The target is the bacterial Holliday junction branch migration complex subunit RuvB: MSSKQDPKNVEKAIEKTEYVVLDTTLRPTRWDDYIGQKHIKDNIKILLQAASERGHIPEHILFYGPPGLGKTTLAHLIAKETGRQMKITSGPAIEKVGDLASILTNLAAGDILFIDEIHRLNKIVEEILYPAMESGVLDIIIGKGPSARTIQLDLPPFTLIAATTRVAMISSPLRSRFSGGVFRLEFYSNEEIAKIPRRGSFKRNCQKKPVHAPHC

The starting design is a 70-residue minibinder: MDIFEELVELARELSEAIEEGNGDPEFVLVIFRYLIIRYERNKEKFSEEQRERLLKMLEKLADSIEEFLQ

Backbone model:
């Protein structure tokens, strides 16, 4: 019960960050309302349409770029466009194999799993993710020494959407498993900035952790 | 292999691992929860007899896991 006396509880600390990329009241809920990233939006819509026409789930997608450019918002738009539920987590939140296994086994068929800061997964966790992405299986080793056993769990079909500010830290094996594409988000142009609603007294600074807690 | 047979086989494999004294408790719990989730999501596809059999296996597993975690 007792709190850690974080300078303020989590939601209040985040509200005071001057680096709020999106106010939840201004967050776009449709593709046309999302400003910028036209090439990425066009490519993703084609990919989503192709998957839908084939009756397949979308392929895995990686977004990279500086914080504050809307990586999580794009993931939400994909979930909305496809009518799929999305579970959200981050590389730091997944500390051990059991954490990832619990997340993966709780997915429903067709779910989207969004992992922010995927470059921060430790290697052991990352290696468990490889067969989940490629073959939809989770191999769990139970026991130690000569009596160890491998138990394979079948996962429901799911789409991984991941985000990173540090694409160079993504291992080649992990990167190659994003078969839907690896997309770089670009800074807004001056013209695009002019289209963003100008209502608040907030300074907009897209250089910091943009998707963390909706400030409220 | 159909979902019922898959779950029966997995339950048996987990039970055998526990009886052998094998298993990281964390992973035993993950697999057990997976069985429960898969059962709950598919139980309308099972016959009454199949549901009863799986529930009995899950109850036995729960008892074995409790003892194993001691």
């Amino acid at each position: 019960m007792s709190s850690k006396q974080d300078p303020k509880n989590v939601e209040k600390a985040i509200e005071k960050t001057e680096y709020v990329v999106l106010d939840t009241t201004l967050r776009p809920t449709r593709w046309d309302d999302y400003i910028g990233q036209k090439h990425i939006k066009d490519n993703i819509k084609i990919l989503l349409q192709a998957a839908s026409e084939r009756g397949h789930i979308p392929e895995h997608i990686l977004f990279y770029g500086p914080p504050g450019l809307g990586k999580t918002t794009l993931a939400h738009l994909i979930a909305k466009e496809t009518g799929r539920q999305m579970k959200i987590t981050s590389g730091p939140a997944i500390e051990k194999v059991g954490d990832l296994a619990s997340i993966l086994t709780n997915l429903a068929a067709g779910d989207i799993l969004f992992i922010d800061e995927i470059h921060r997964l430790n290697k052991i966790v990352e290696e468990i993710l490889y067969p989940a992405m490629e073959s939809g299986v989770l191999d769990i080793i139970i026991g130690k020494g000569p009596s160890a056993r491998t138990i394979q769990l079948d996962l429901p079909p799911f789409t991984l959407i991941a985000a990173t500010t540090r694409v160079a830290m993504i291992s080649s094996p992990l990167r190659s498993r994003f078969s839907g594409g690896v997309f770089r988000l670009e800074f807004y142009s001056n013209e695009e900035i002019a289209k963003i609603p100008r209502r608040g007294s907030f300074k907009r600074n897209c250089q910091k952790k943009p998707v963390h807690a909706p400030h409220c | 292999m159909d979902i019922f047979e898959e779950l029966v086989e997995l339950a048996r494999e987990l039970s055998e691992a526990i009886e052998e004294g094998n298993g990281d408790p964390e992973f035993v719990l993950v697999i057990f929860r997976y069985l429960i989730i898969r059962y709950e999501r598919n139980k309308e596809k099972f016959s009454e007899e199949q549901r009863e059999r799986l529930l009995k296996m899950l109850e036995k597993l729960a008892d074995s896991i409790e003892e194993f975690l001691q």

The site on RuvB combines a helical stretch, Val97 to Asn106, with strands carrying the hydrophobic Ile140, Ile142, Ile151 and Leu153, along with the charged Arg149 and Asp154. The binder's first helix runs along the strand from Arg149 to Asp154, while its second spans both the strands and the target helix. Every structure and outcome here comes from a computational prediction, and real binding may differ.

What happens with p.Glu6His, early in the binder's first helix?

Result: The mutant scores about level with the starting design, which remains the running best. Glu6 sits near the like charge of the target's Asp154. Histidine removes that pairing but only grazes Asp154, so it may offer little in return.

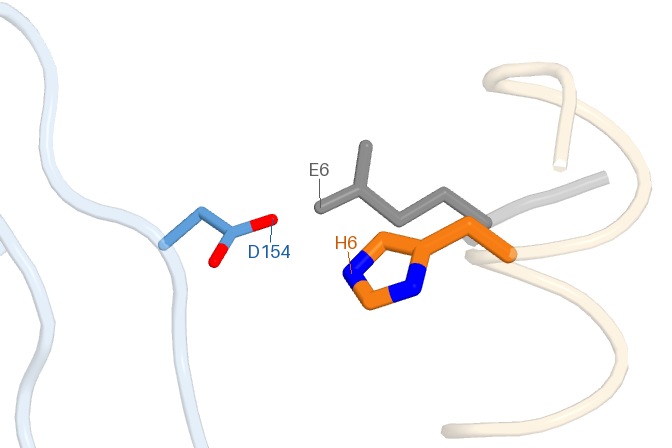
The p.Glu6His edit beside Asp154, with the old side chain in gray, the new one in orange and the target in blue. Only one of the repeated predictions is pictured each time, with dashes for its possible hydrogen bonds; the text goes by what most predictions agree on, which may be fewer bonds.

How does p.Tyr34Lys, in the second helix, fare?

Result: It scores far below the running best. Tyr34 rests against the target's Thr105, Leu153 and Asp154 and hydrogen-bonds to the Asp154 backbone. With lysine, the binder cannot be placed reliably, suggesting that a flexible, charged chain is a poor substitute for the ring and its hydroxyl.

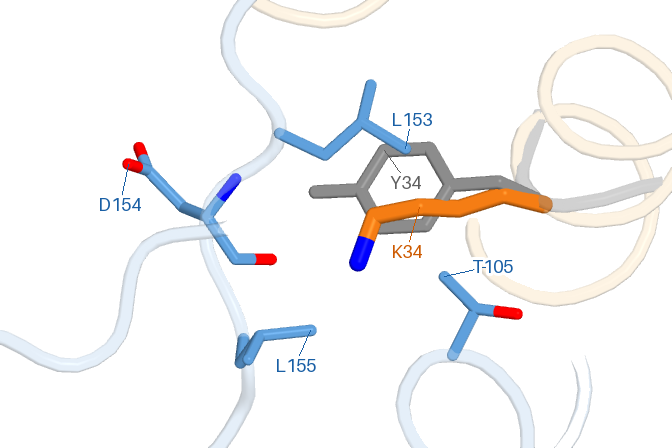
The p.Tyr34Lys edit with target Thr105, Leu153, Asp154 and Leu155.

What does p.Leu10Val do in the first helix?

Result: This mutant scores above the running best and takes its place. Valine keeps leucine's contact with the target's Leu153. Elsewhere on the binder, Glu6 now packs against target Asp154, Glu13 meets target Ile151, and Arg38 hydrogen-bonds to the Asp154 backbone. The shorter side chain may let the binder settle closer to the strand.

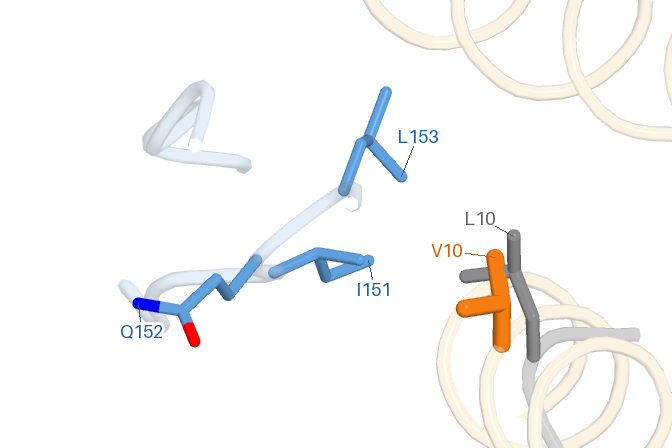
The p.Leu10Val edit with target Ile151, Gln152 and Leu153.

With Val10 carried forward, what comes of p.Glu16Trp?

Result: It scores about the same as the running best and is not kept. This first-helix position trades a salt bridge to the target's Arg149 for packing against it. Aromatic rings pair well with arginine, so one interaction may compensate for the other.

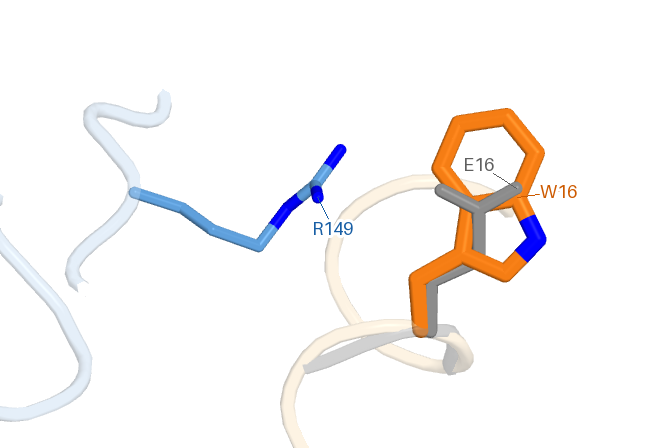
The p.Glu16Trp edit beside target Arg149, with the old binder laid onto the new pose.

And p.Glu13Leu, a turn earlier on that helix?

Result: The mutant scores on a par with the running best, which stands. Leucine lies against the target's Ile151 as glutamate does, and binder Asn22 gains packing with target Ser147. Glutamate's carbon stem may already cover Ile151 well enough.

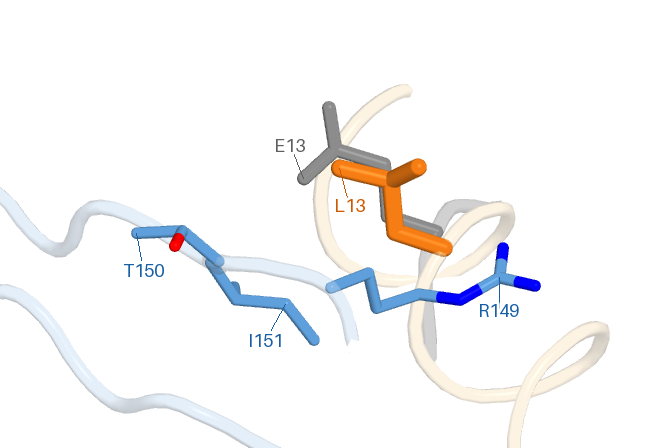
The p.Glu13Leu edit with target Arg149, Thr150 and Ile151.

How does p.Glu6His fare on the design carrying Val10?

Result: It scores above the running best, and His6 is carried forward. In this background Glu6 packs against the target's Asp154 and hydrogen-bonds to its backbone, despite their like charges. Histidine preserves both interactions, sheds the negative charge and also reaches target Leu153. The same edit makes no real difference alongside Leu10, so Val10 probably positions this residue where histidine can be useful.

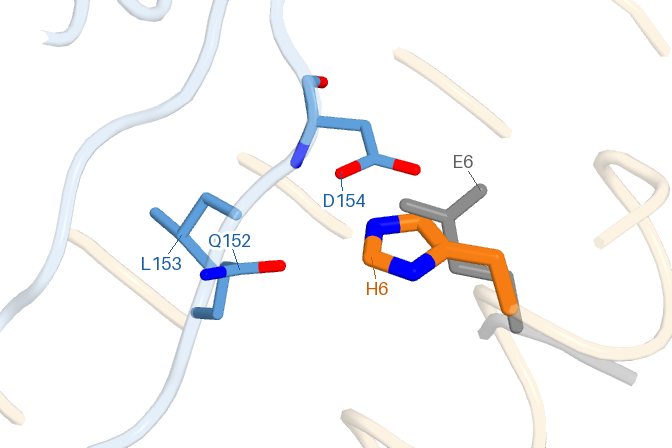
The p.Glu6His edit with target Gln152, Leu153 and Asp154.

What about p.Phe27Ile + p.Val30Leu, both in the second helix?

Result: The pair scores level with the running best, and neither edit stays. Phe27 touches the target's Val97, Gly98, Ile140 and Ile142, whereas isoleucine retains only Ile142. Leu30 adds target Ser102 to the existing Ala101 contact. Binder Val10 and Ala17 pick up target Ile151 and Ile142 respectively, while binder Ile31 loses Ile142 and Leu153. These gains and losses may cancel.

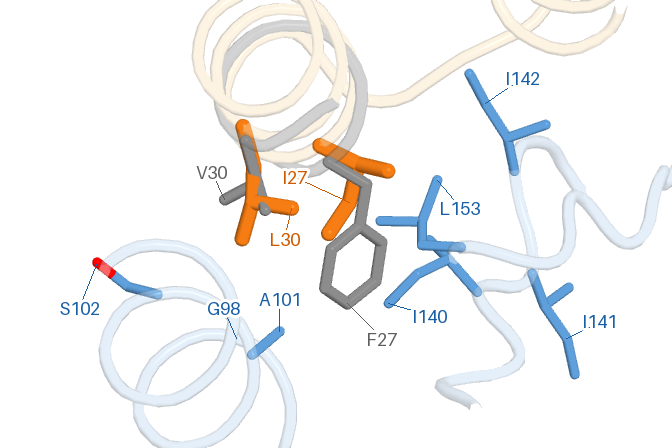
The p.Phe27Ile + p.Val30Leu edits among target residues including Gly98, Ala101, Ser102, Ile140 and Ile142.

Where does p.Tyr34Asp land?

Result: It scores far below the running best, with no dependable placement on the target. Aspartate is probably too short to reproduce tyrosine's packing and backbone hydrogen bond, and it would bring a negative charge toward the target's Asp154.

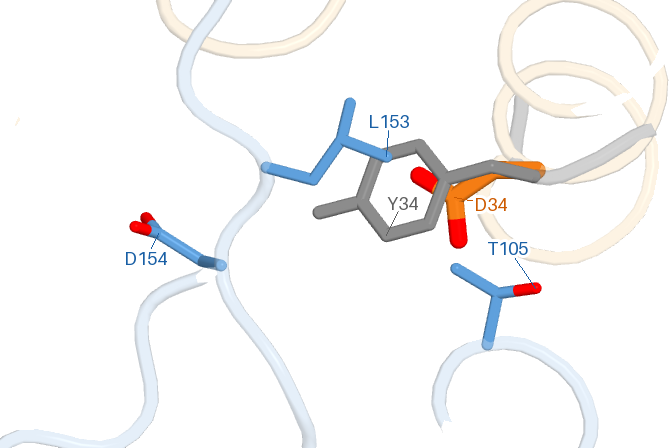
The p.Tyr34Asp edit with target Thr105, Leu153 and Asp154.

What does a hydrophobic replacement, p.Tyr34Leu, do there?

Result: This mutant also scores far below the running best, and its binding arrangement is uncertain. Hydrophobicity alone appears insufficient. Leucine lacks tyrosine's reach, flat ring and hydroxyl, though these mutants do not reveal which matters most.

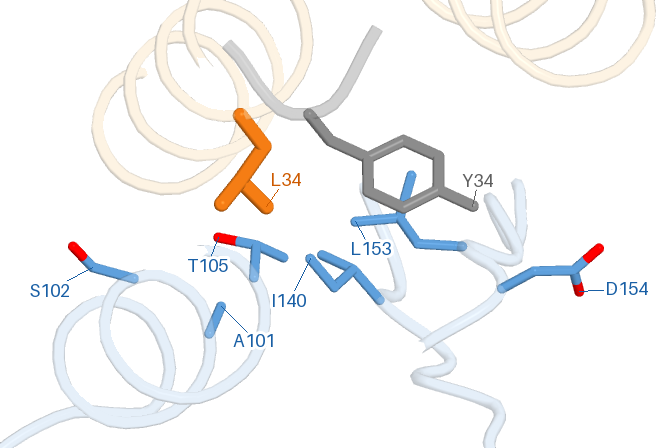
The p.Tyr34Leu edit among target residues including Thr105, Leu153 and Asp154.

Further along the second helix, what follows from p.Ile37Asn?

Result: It scores much like the running best and is set aside. Ile37 packs against the target's Asn106, while asparagine hydrogen-bonds to it, and binder Val30 gains contact with target Ser102. Asn106 seems to accept either a polar or a nonpolar partner.

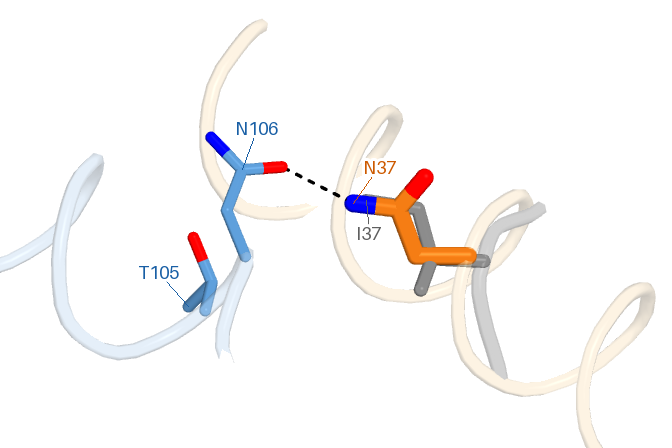
The p.Ile37Asn edit with target Thr105 and Asn106.

How does p.Glu20Ile play out, late in the first helix?

Result: The two designs score about evenly, so Glu20 stays. Isoleucine gives up the salt bridge to the target's Arg149 and only brushes that residue and Ser147. Binder Asn22 gains a hydrogen bond to the backbone of target Lys144, which may offset the loss.

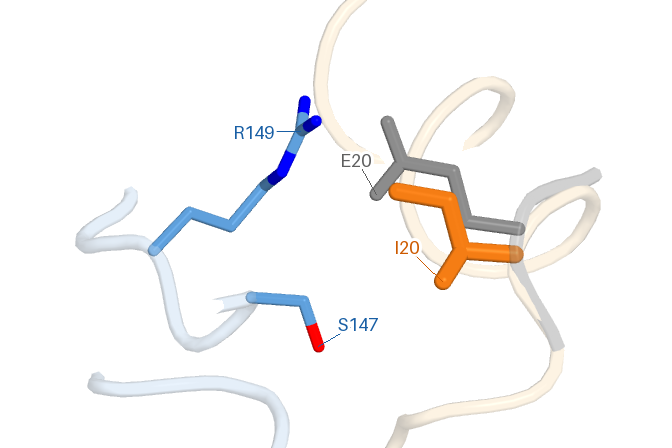
The p.Glu20Ile edit with target Ser147 and Arg149.

What is the effect of p.Asp24Asn, in the loop between these helices?

Result: It scores level with the running best and is not adopted. Asp24 scarcely reaches the target's Gly143, and asparagine makes no consistent contact, so the charge here probably matters little. Binder Phe27 loses contact with target Ile142 at no evident cost.

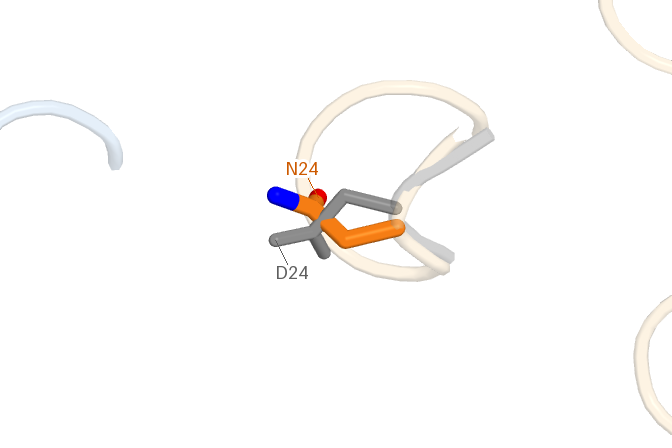
The p.Asp24Asn edit, with no target residue close enough to draw.

Back on the first helix, what about p.Glu13Gln?

Result: The mutant scores in line with the running best, and Glu13 remains. Glutamine sits against the target's Ile151, as glutamate and leucine do. This suggests that the contact depends on the side chain's carbons more than on its tip.

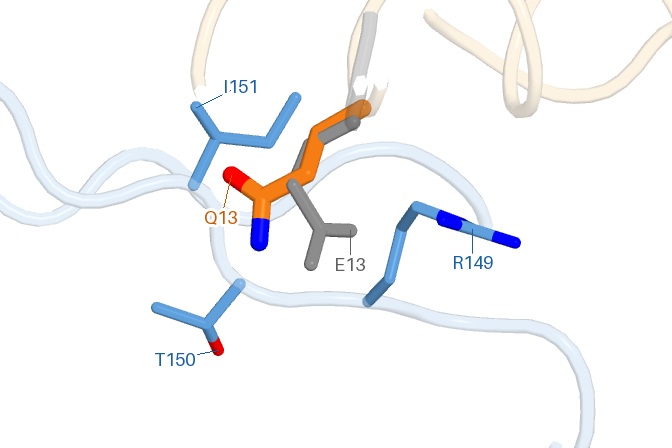
The p.Glu13Gln edit with target Arg149, Thr150 and Ile151.

How does the second helix respond to p.Phe27Leu?

Result: The mutant scores about equal to the running best, which is retained. Of phenylalanine's target partners, Val97, Gly98, Ile140 and Ile142, leucine keeps only Ile140. Binder Val30 gains target Ser102, and binder His6 loses its hydrogen bond to the target's Asp154 backbone. The contacts do not explain why these losses cost so little.

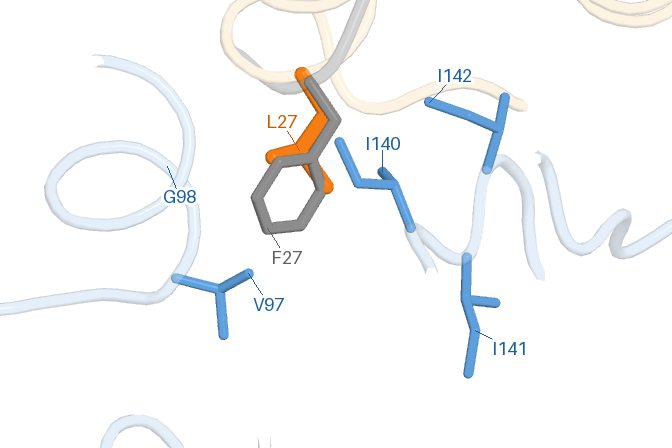
The p.Phe27Leu edit near target Val97, Gly98, Ile140 and Ile142, with the old binder laid onto the new pose.

What happens with p.Gly23Asp + p.Val28Ile, in the loop and second helix?

Result: Together they score about the same as the running best, and neither is kept. Gly23 and Val28 only skim the target's Ile142. Asp23 has no lasting contact, and Ile28 remains marginal. Binder Leu14 gains packing with target Ile151, as do binder Asn22 and Asp24 with target Ile142, but Asn22 loses a hydrogen bond to target Ser147. Both edited positions seem peripheral.

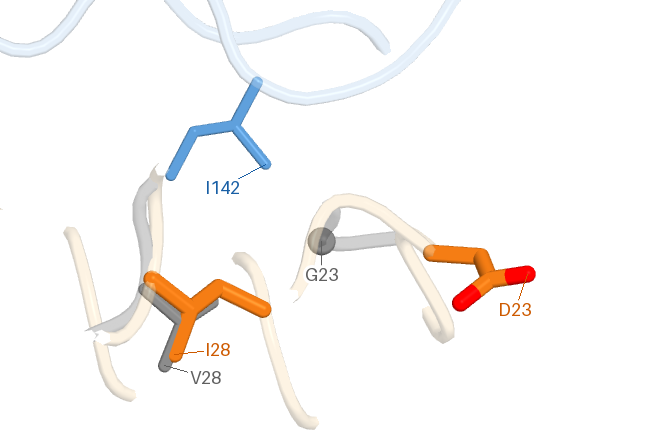
The p.Gly23Asp + p.Val28Ile edits with target Ile142.

And p.Val30Ile + p.Ile37Leu, along the second helix?

Result: This pair scores above the running best, and both edits are carried forward. Ile30 keeps valine's contact with the target's Ala101 and extends to Gly98. Leu37 meets target Asn106 as isoleucine does, and binder Arg38 gains packing against target Pro156. The extra carbon at position 30 may fill space over the small glycine and alanine, but neither edit is tested alone, so the credit cannot be assigned.

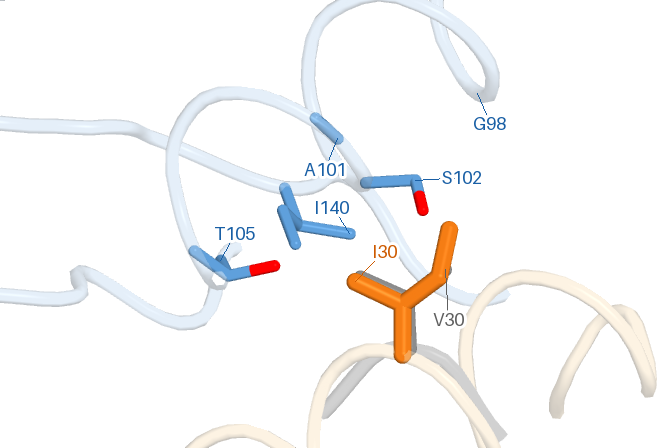
The p.Val30Ile edit with target Gly98, Ala101, Ser102, Thr105 and Ile140.

On that design, what does p.Phe27Tyr do?

Result: It scores on a par with the running best, so Phe27 stays. Here phenylalanine contacts the target's Val97, Gly98 and Ile140, while tyrosine holds only Ile140. The added hydroxyl finds no hydrogen bond on the target, and the position appears tolerant of different bulky side chains.

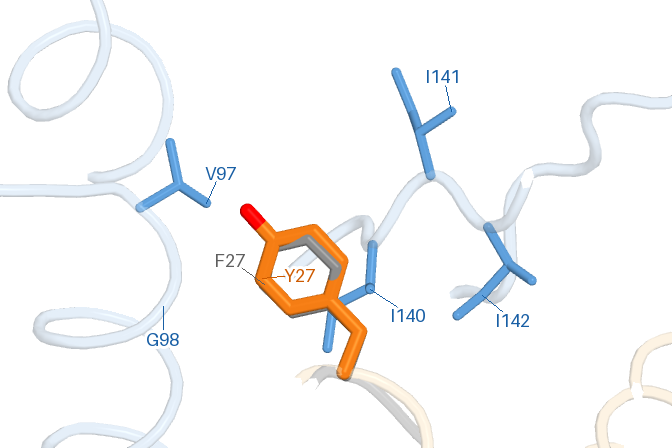
The p.Phe27Tyr edit near target Val97, Gly98, Ile140 and Ile142.

The best design overall carries p.Glu6His + p.Leu10Val + p.Val30Ile + p.Ile37Leu. It scores far above the start and has a confidently predicted interface.

Its sequence is: MDIFEHLVEVARELSEAIEEGNGDPEFVLIIFRYLILRYERNKEKFSEEQRERLLKMLEKLADSIEEFLQ

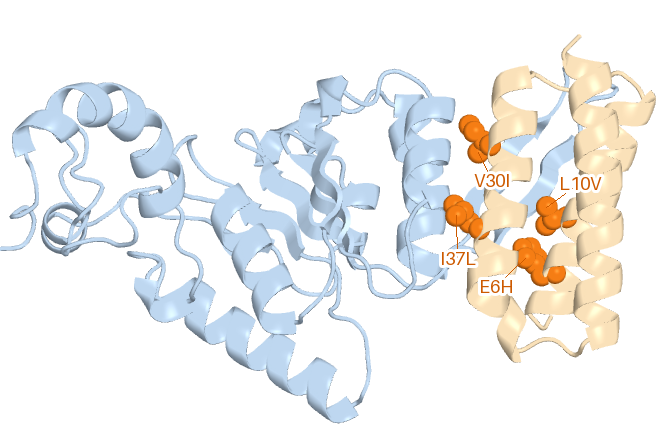
The final complex, with the target in pale blue, the binder in pale orange and the side chains that differ from the start as orange spheres.

Against this site, the predictions favor above all a tyrosine at binder position 34, spanning target Thr105 and Leu153 and hydrogen-bonding to the Asp154 backbone. Along the target strand, they prefer a compact valine to leucine at binder position 10 and, once that is present, histidine to glutamate at position 6. Facing the target helix, they favor binder Ile30 and Leu37 as a pair.

The modelled interface also rests on binder Ile31, which covers the hydrophobic strand residues, and on binder Arg38 and Arg41, which hydrogen-bond to the target backbone, although none of these is tested by an edit. Binder position 27 accepts several bulky, largely nonpolar side chains, and position 13 takes charged, polar or nonpolar ones that reach target Ile151. Either salt bridge to target Arg149, from binder Glu16 or Glu20, can be replaced singly with little change, and the loop edits tried bring no gain. What the predictions advise against is keeping an acid at position 6 pressed against target Asp154 and, most strongly, trading binder Tyr34 for a charged or smaller aliphatic residue.